Researcher: The target is D-3-phosphoglycerate dehydrogenase from Testudinoidea, possibly just one domain of it: MFSFSLSASDPVRIEADVGEDVLLPCIVERRDAVRLPNPTVNWQWSGRCEVVNSYYNGKNHPEHQCGRYNGRTEFSSQGLSDGNASLLLKNVTPGDFGNYTCHASLYENTPQTLQTVLLMPKKTPGRSTTFPYQP

The starting nanobody, numbered sequentially along its chain, is: QVQLQESGGGLVQAGGSLRLSCAASGSINRIYRMGWYRQAPGKEREFVAAIFGGGFIRYADSVKGRFTISRDNAKNTVYLQMNSLKPEDTAVYYCAVSDIRRPNPKYWGQGTQVTVSS

Backbone model:
Amino acid sequence: MFSFSLSASDPVRIEADVGEDVLLPCIVERRDAVRLPNPTVNWQWSGRCEVVNSYYNGKNHPEHQCGRYNGRTEFSSQGLSDGNASLLLKNVTPGDFGNYTCHASLYENTPQTLQTVLLMPKKTPGRSTTFPYQP
Amino acid sequence: QVQLQESGGGLVQAGGSLRLSCAASGSINRIYRMGWYRQAPGKEREFVAAIFGGGFIRYADSVKGRFTISRDNAKNTVYLQMNSLKPEDTAVYYCAVSDIRRPNPKYWGQGTQVTVSS
């Protein structure tokens, strides 16, 4: 199995402060956005306890979720039926920074990686990288 | 690029209501986040309410239960219904939007003044 069709060679970068709510973006690129009989979406973190959110059989399954994410994720089945597999991560902690991957089944029970996201701290604990004076 | 047109601000008595509108035009692929921020004189800009892609809605604690955000996808317009207004809600209200492909930089409106008198 090969993984293609990501729109960029780099992950989508999301900057956040601790305590913010952030959306981890993942768009299902199926042409007709057909609702599969039982679509699955799994969000994974690159670290040891990797399960951020598991969605299958029409619902979220917090029993598979790593404990540090319990109560801090939202996934919308209505959003998924519209081609949006994005995950809301609430109340970001310092341990949440890092790489996330969105895996979804589109036609069969063989999930494919749809998106990689890098969640990173804003560079402004007393410093700003948004100043427009780079000549 | 993206242009934002805010409207609906004004002067209102405490306890009153206002409805803000923000129409987005230009090249937007898919919304990452579309929402409202406010800034009182001498204070930092603060978050008020937002709709994320996928339909998730978030409010600042100070406005929960009084403000309602909604969106008209066909018009690329976001609304903020502000009820039970208090003098502390006085501020310039800014609309902001970002595209899911470039979620970090936001496009900002010019702002609309809301003044709540006691």

Modeller: All structures and outcomes here are computed predictions, and none comes from an assay.

Researcher: The first step is I100→M in the binder's CDR3, where isoleucine rests against target P25 and I27. What happens?

Modeller: The modelled interaction gets stronger, so this becomes the current lead. Methionine keeps both contacts and adds target L23. Its longer, flexible side chain probably reaches more of this hydrophobic patch.

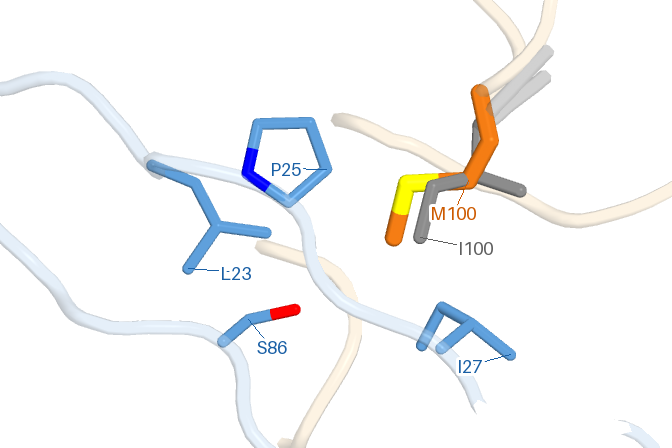
I100→M near target L23, P25 and I27, with the old side chain gray, the new one orange and target residues blue. In every panel, a dashed line is a polar contact in that particular model; only those that persist from model to model count as bonds in the text.

Researcher: What about Y32→N + M100→I? In CDR1, Y32 lies against target I14 and L23 and hydrogen-bonds to the L23 backbone. M100 touches L23, P25 and I27.

Modeller: The pair is strongly disfavored by the calculation, which finds no reliable binding mode. Both changes shorten side chains that meet L23, but this step cannot separate their effects.

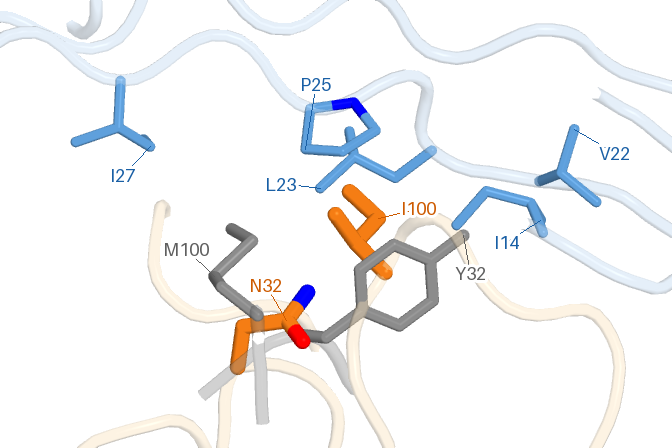
Y32→N + M100→I overlaid on the lead's pose, beside target I14, L23, P25 and I27.

Researcher: And Y32→N + R58→H? In CDR2, R58 forms a salt bridge with target D21, touches L88 and sits near the like-charged K90.

Modeller: That is predicted to weaken binding greatly, leaving the placement uncertain. Histidine is shorter and mostly neutral, so it would probably lose the salt bridge, though Y32→N could account for the result by itself.

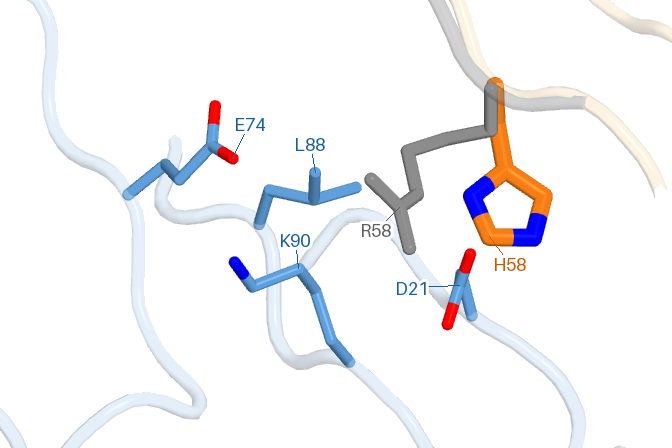
R58→H overlaid on the lead's pose, near target D21, L88 and K90.

Researcher: How does G54→P fare? This CDR2 glycine only grazes target N84.

Modeller: It is predicted to be advantageous and joins M100 in the current lead. Proline sits against target L23 and N84. Elsewhere, binder R30 gains a hydrogen bond to the target's D82 backbone, while binder F52 loses contact with V22, and binder N104 stops packing against I14 and E15. The proline ring may help by adding nonpolar surface and stiffening the loop.

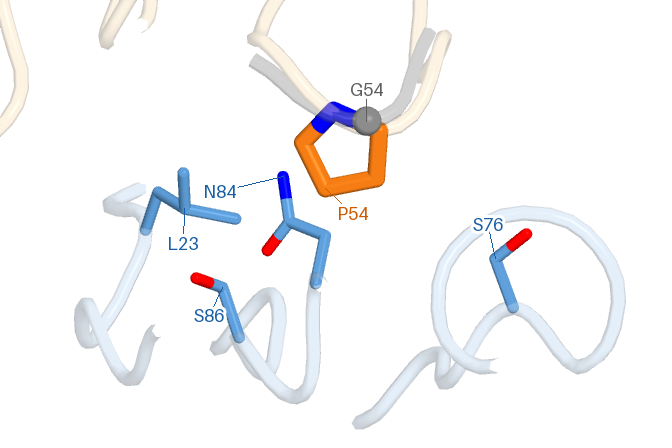
G54→P with target L23, S76, N84 and S86.

Researcher: Next is F52→V + F56→K, both in CDR2. F52 touches target L23 and L88, while F56 spans L23, E74, F75, S76 and L88.

Modeller: The modelled interaction gets much weaker, with no dependable arrangement of the two proteins. Trading two aromatic rings for a small side chain and a charged one plausibly uncovers the target's leucines, but neither change can be singled out.

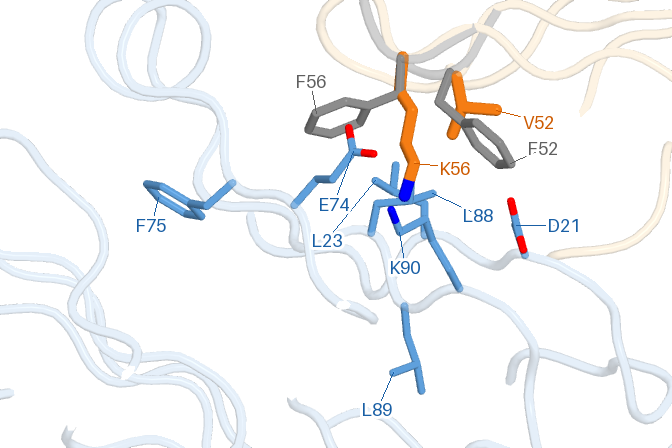
F52→V + F56→K overlaid on the lead's pose, near target L23, E74, F75 and L88.

Researcher: What does Y32→N do alone, given the tyrosine's contacts with target I14 and L23?

Modeller: It is predicted to be severely damaging, and no convincing complex emerges. This change is therefore enough to explain both earlier pairs containing it. Asparagine can form hydrogen bonds, but probably lacks the reach and broad packing face of tyrosine.

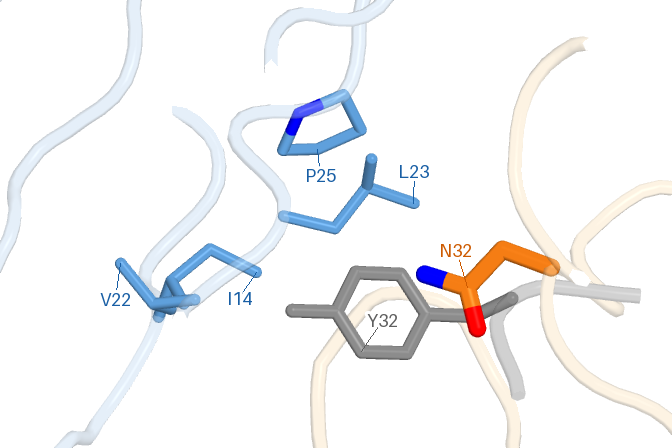
Y32→N beside target I14, V22, L23 and P25.

Researcher: Suppose Y32→K puts a longer side chain at that same I14 and L23 site?

Modeller: The calculation strongly disfavors it and cannot place the binder reliably. Lysine has length but no ring, and its charge is probably unwelcome among these hydrophobic residues.

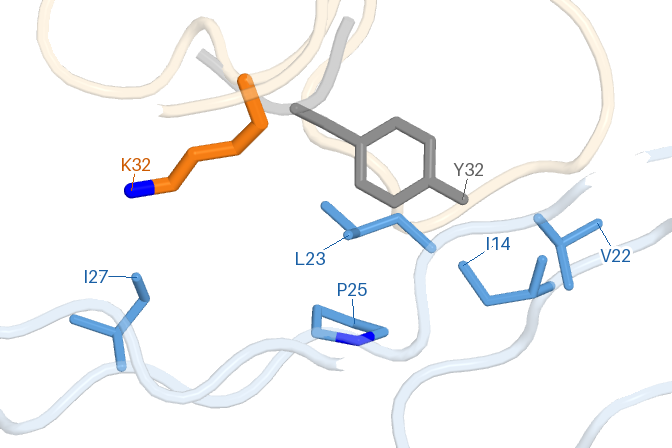
Y32→K overlaid on the lead's pose, near target I14, L23 and P25.

Researcher: What about F52→L, replacing the ring that lies on target L23 and L88?

Modeller: Predicted binding weakens sharply, and the binding mode is unresolved. Leucine is still hydrophobic, though smaller and not flat. Reduced packing might contribute in this sequence, but there are no trustworthy contacts to confirm that.

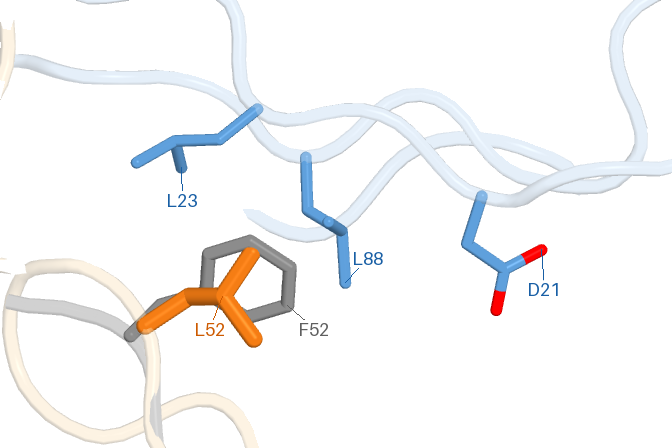
F52→L with target D21, L23 and L88.

Researcher: Now take R30→D + F56→L. In CDR1, R30 touches target I27 and hydrogen-bonds to the D82 backbone. F56 covers L23, L88 and the E74 to S76 loop.

Modeller: Together they are predicted to be very damaging, with no credible docking. Aspartate would bring a negative charge toward D82, and leucine offers less surface than phenylalanine. Either or both could be responsible.

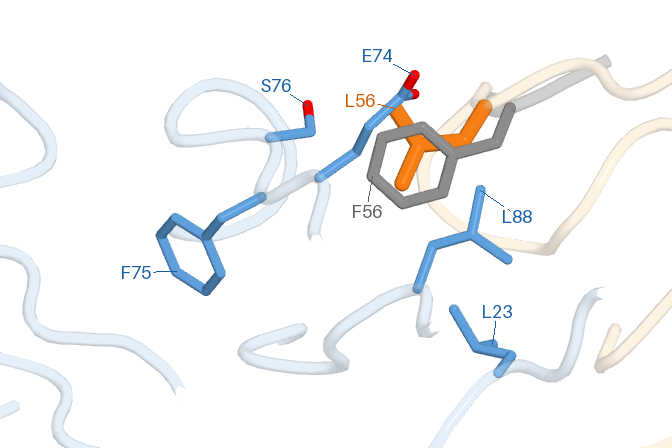
F56→L among target L23, E74, F75, S76 and L88.

Researcher: And P54→Y + M100→I? The proline meets target L23 and N84, and the methionine meets L23, P25 and I27.

Modeller: The modelled interaction gets far weaker and has no well-defined geometry. Tyrosine may crowd the site or relax the loop, while isoleucine undoes an earlier gain. Their shares remain unknown.

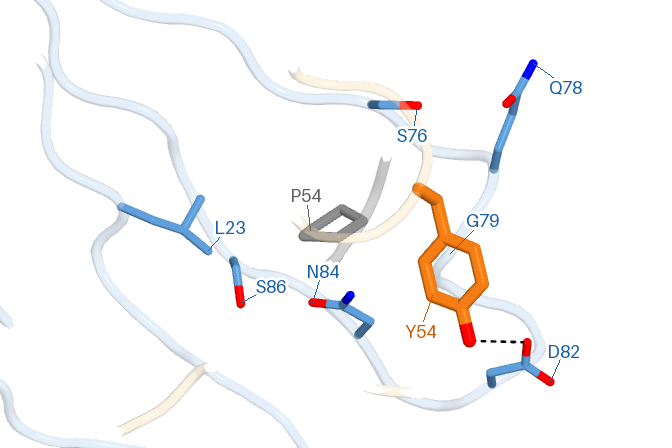
P54→Y near target L23, S76, D82 and N84.

Researcher: How does Y32→H do in place of the tyrosine that touches target I14 and bonds to the L23 backbone?

Modeller: It is heavily disfavored, and the binder's position is again uncertain. An aromatic ring alone seems insufficient. Histidine is shorter and more polar, and probably cannot supply both the packing and the hydrogen bond.

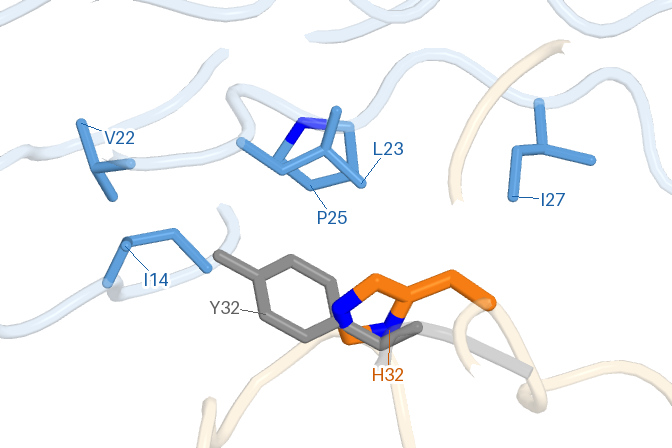
Y32→H beside target I14, L23, P25 and I27.

Researcher: And Y32→S, with a hydroxyl on a small side chain facing target I14 and L23?

Modeller: This too is predicted to weaken binding drastically, without a reliable structure. Taken together, the replacements suggest that the site needs tyrosine's combination of a broad ring and a hydroxyl at its tip.

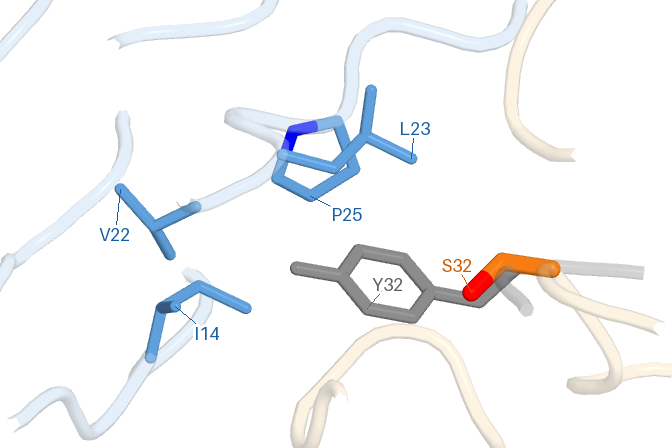
Y32→S with target I14, V22, L23 and P25.

Researcher: What happens with F56→R, where the ring contacts target L23, L88 and E74 to S76?

Modeller: The calculation disfavors it by a wide margin and settles on no clear binding mode. Arginine could in principle pair with E74, but this site appears to prefer a hydrophobic ring over the leucines. Target K90 may also repel the added charge.

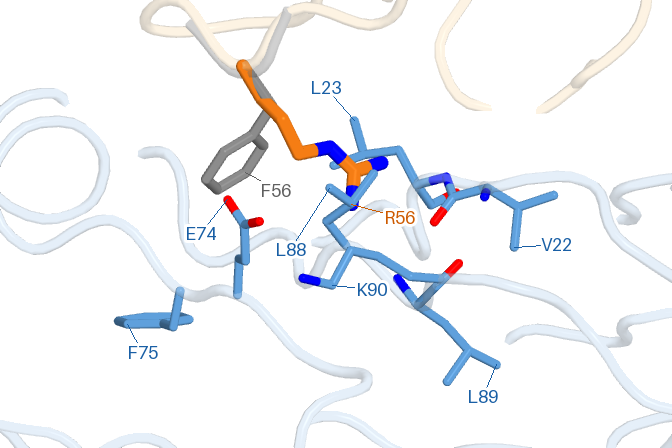
F56→R overlaid on the lead's pose, near target L23, E74, L88 and K90.

Researcher: Consider F52→L + P105→E. F52 lies on target L23 and L88, while P105 in CDR3 makes no lasting contact with the target.

Modeller: The pair is predicted to strengthen binding, and both changes enter the current lead. L52 keeps L23 but loses L88, and E105 has no consistent target contact. Binder P54 trades L23 for S76, binder N104 packs against E15 again, and binder R58 is no longer close to K90.

Since F52→L alone is so damaging in the calculation, P105→E makes the difference in this pairing, though the contacts do not explain how. It might alter CDR3's shape or the binder's charge balance. Its effect without L52 is unknown.

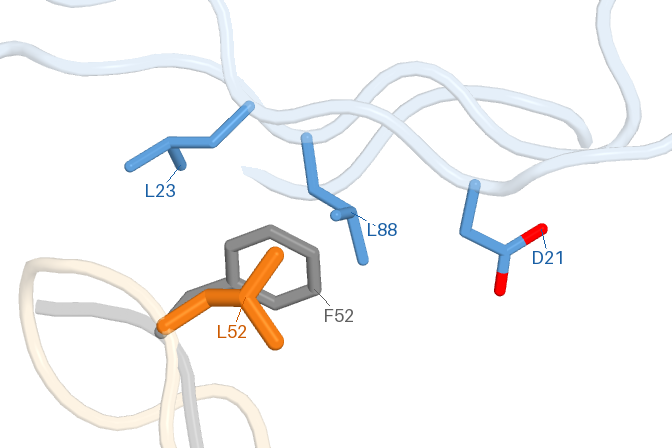
F52→L, from the paired change, with target D21, L23 and L88.

Researcher: What about N104→S? This CDR3 asparagine rests against target E15 and hydrogen-bonds to its backbone.

Modeller: It is predicted to be tolerated, with essentially no change, so the current lead keeps N104. Serine only brushes target R13 and E15, while binder Y32 gains contact with P25. The asparagine's hydrogen bond may contribute little, or the new packing may offset its loss.

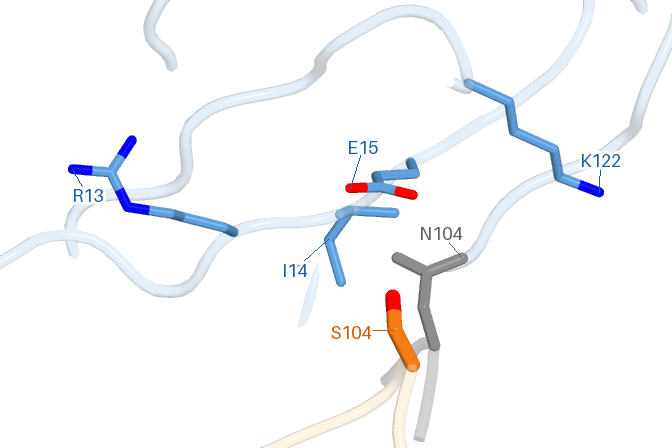
N104→S near target R13, I14, E15 and K122.

Researcher: Which design comes out best overall?

Modeller: The one carrying F52→L + G54→P + I100→M + P105→E. Its predicted binding is far stronger than the starting nanobody's, and its interface is modelled with confidence. Its sequence is: QVQLQESGGGLVQAGGSLRLSCAASGSINRIYRMGWYRQAPGKEREFVAAILGPGFIRYADSVKGRFTISRDNAKNTVYLQMNSLKPEDTAVYYCAVSDMRRPNEKYWGQGTQVTVSS

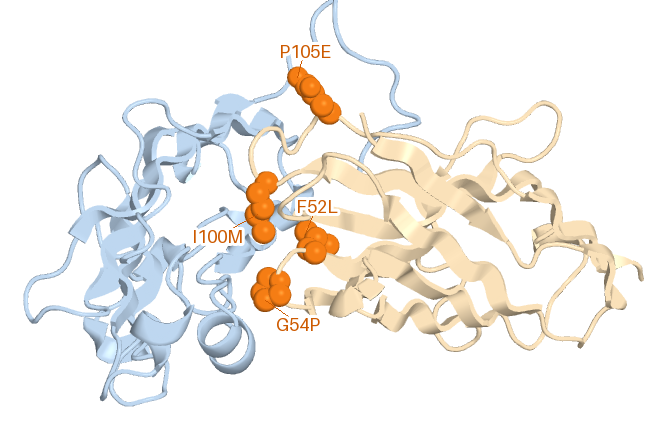
The whole final complex, with the target pale blue, the binder pale orange and side chains that differ from the start as orange spheres.

Researcher: So what does this target want from a binder?

Modeller: The predictions favor hydrophobic coverage centered on target L23, which binder Y32, L52, F56 and M100 all touch. They favor tyrosine at binder position 32 for packing and a backbone hydrogen bond, phenylalanine at 56 to span L88 and the E74 to S76 loop, flexible methionine at 100 to reach P25 and I27, and compact proline at 54 beside S76 and N84. Leucine at 52 is favored only alongside E105.

Around that core, binder R58 pairs with target D21, R30 touches I27, and P103 covers V12 and I14, although no step isolates their contributions. Position 104 accepts asparagine or serine. The calculations argue most clearly against smaller or charged replacements for Y32, against arginine at 56, and against assuming that a change behaves the same alone and in combination.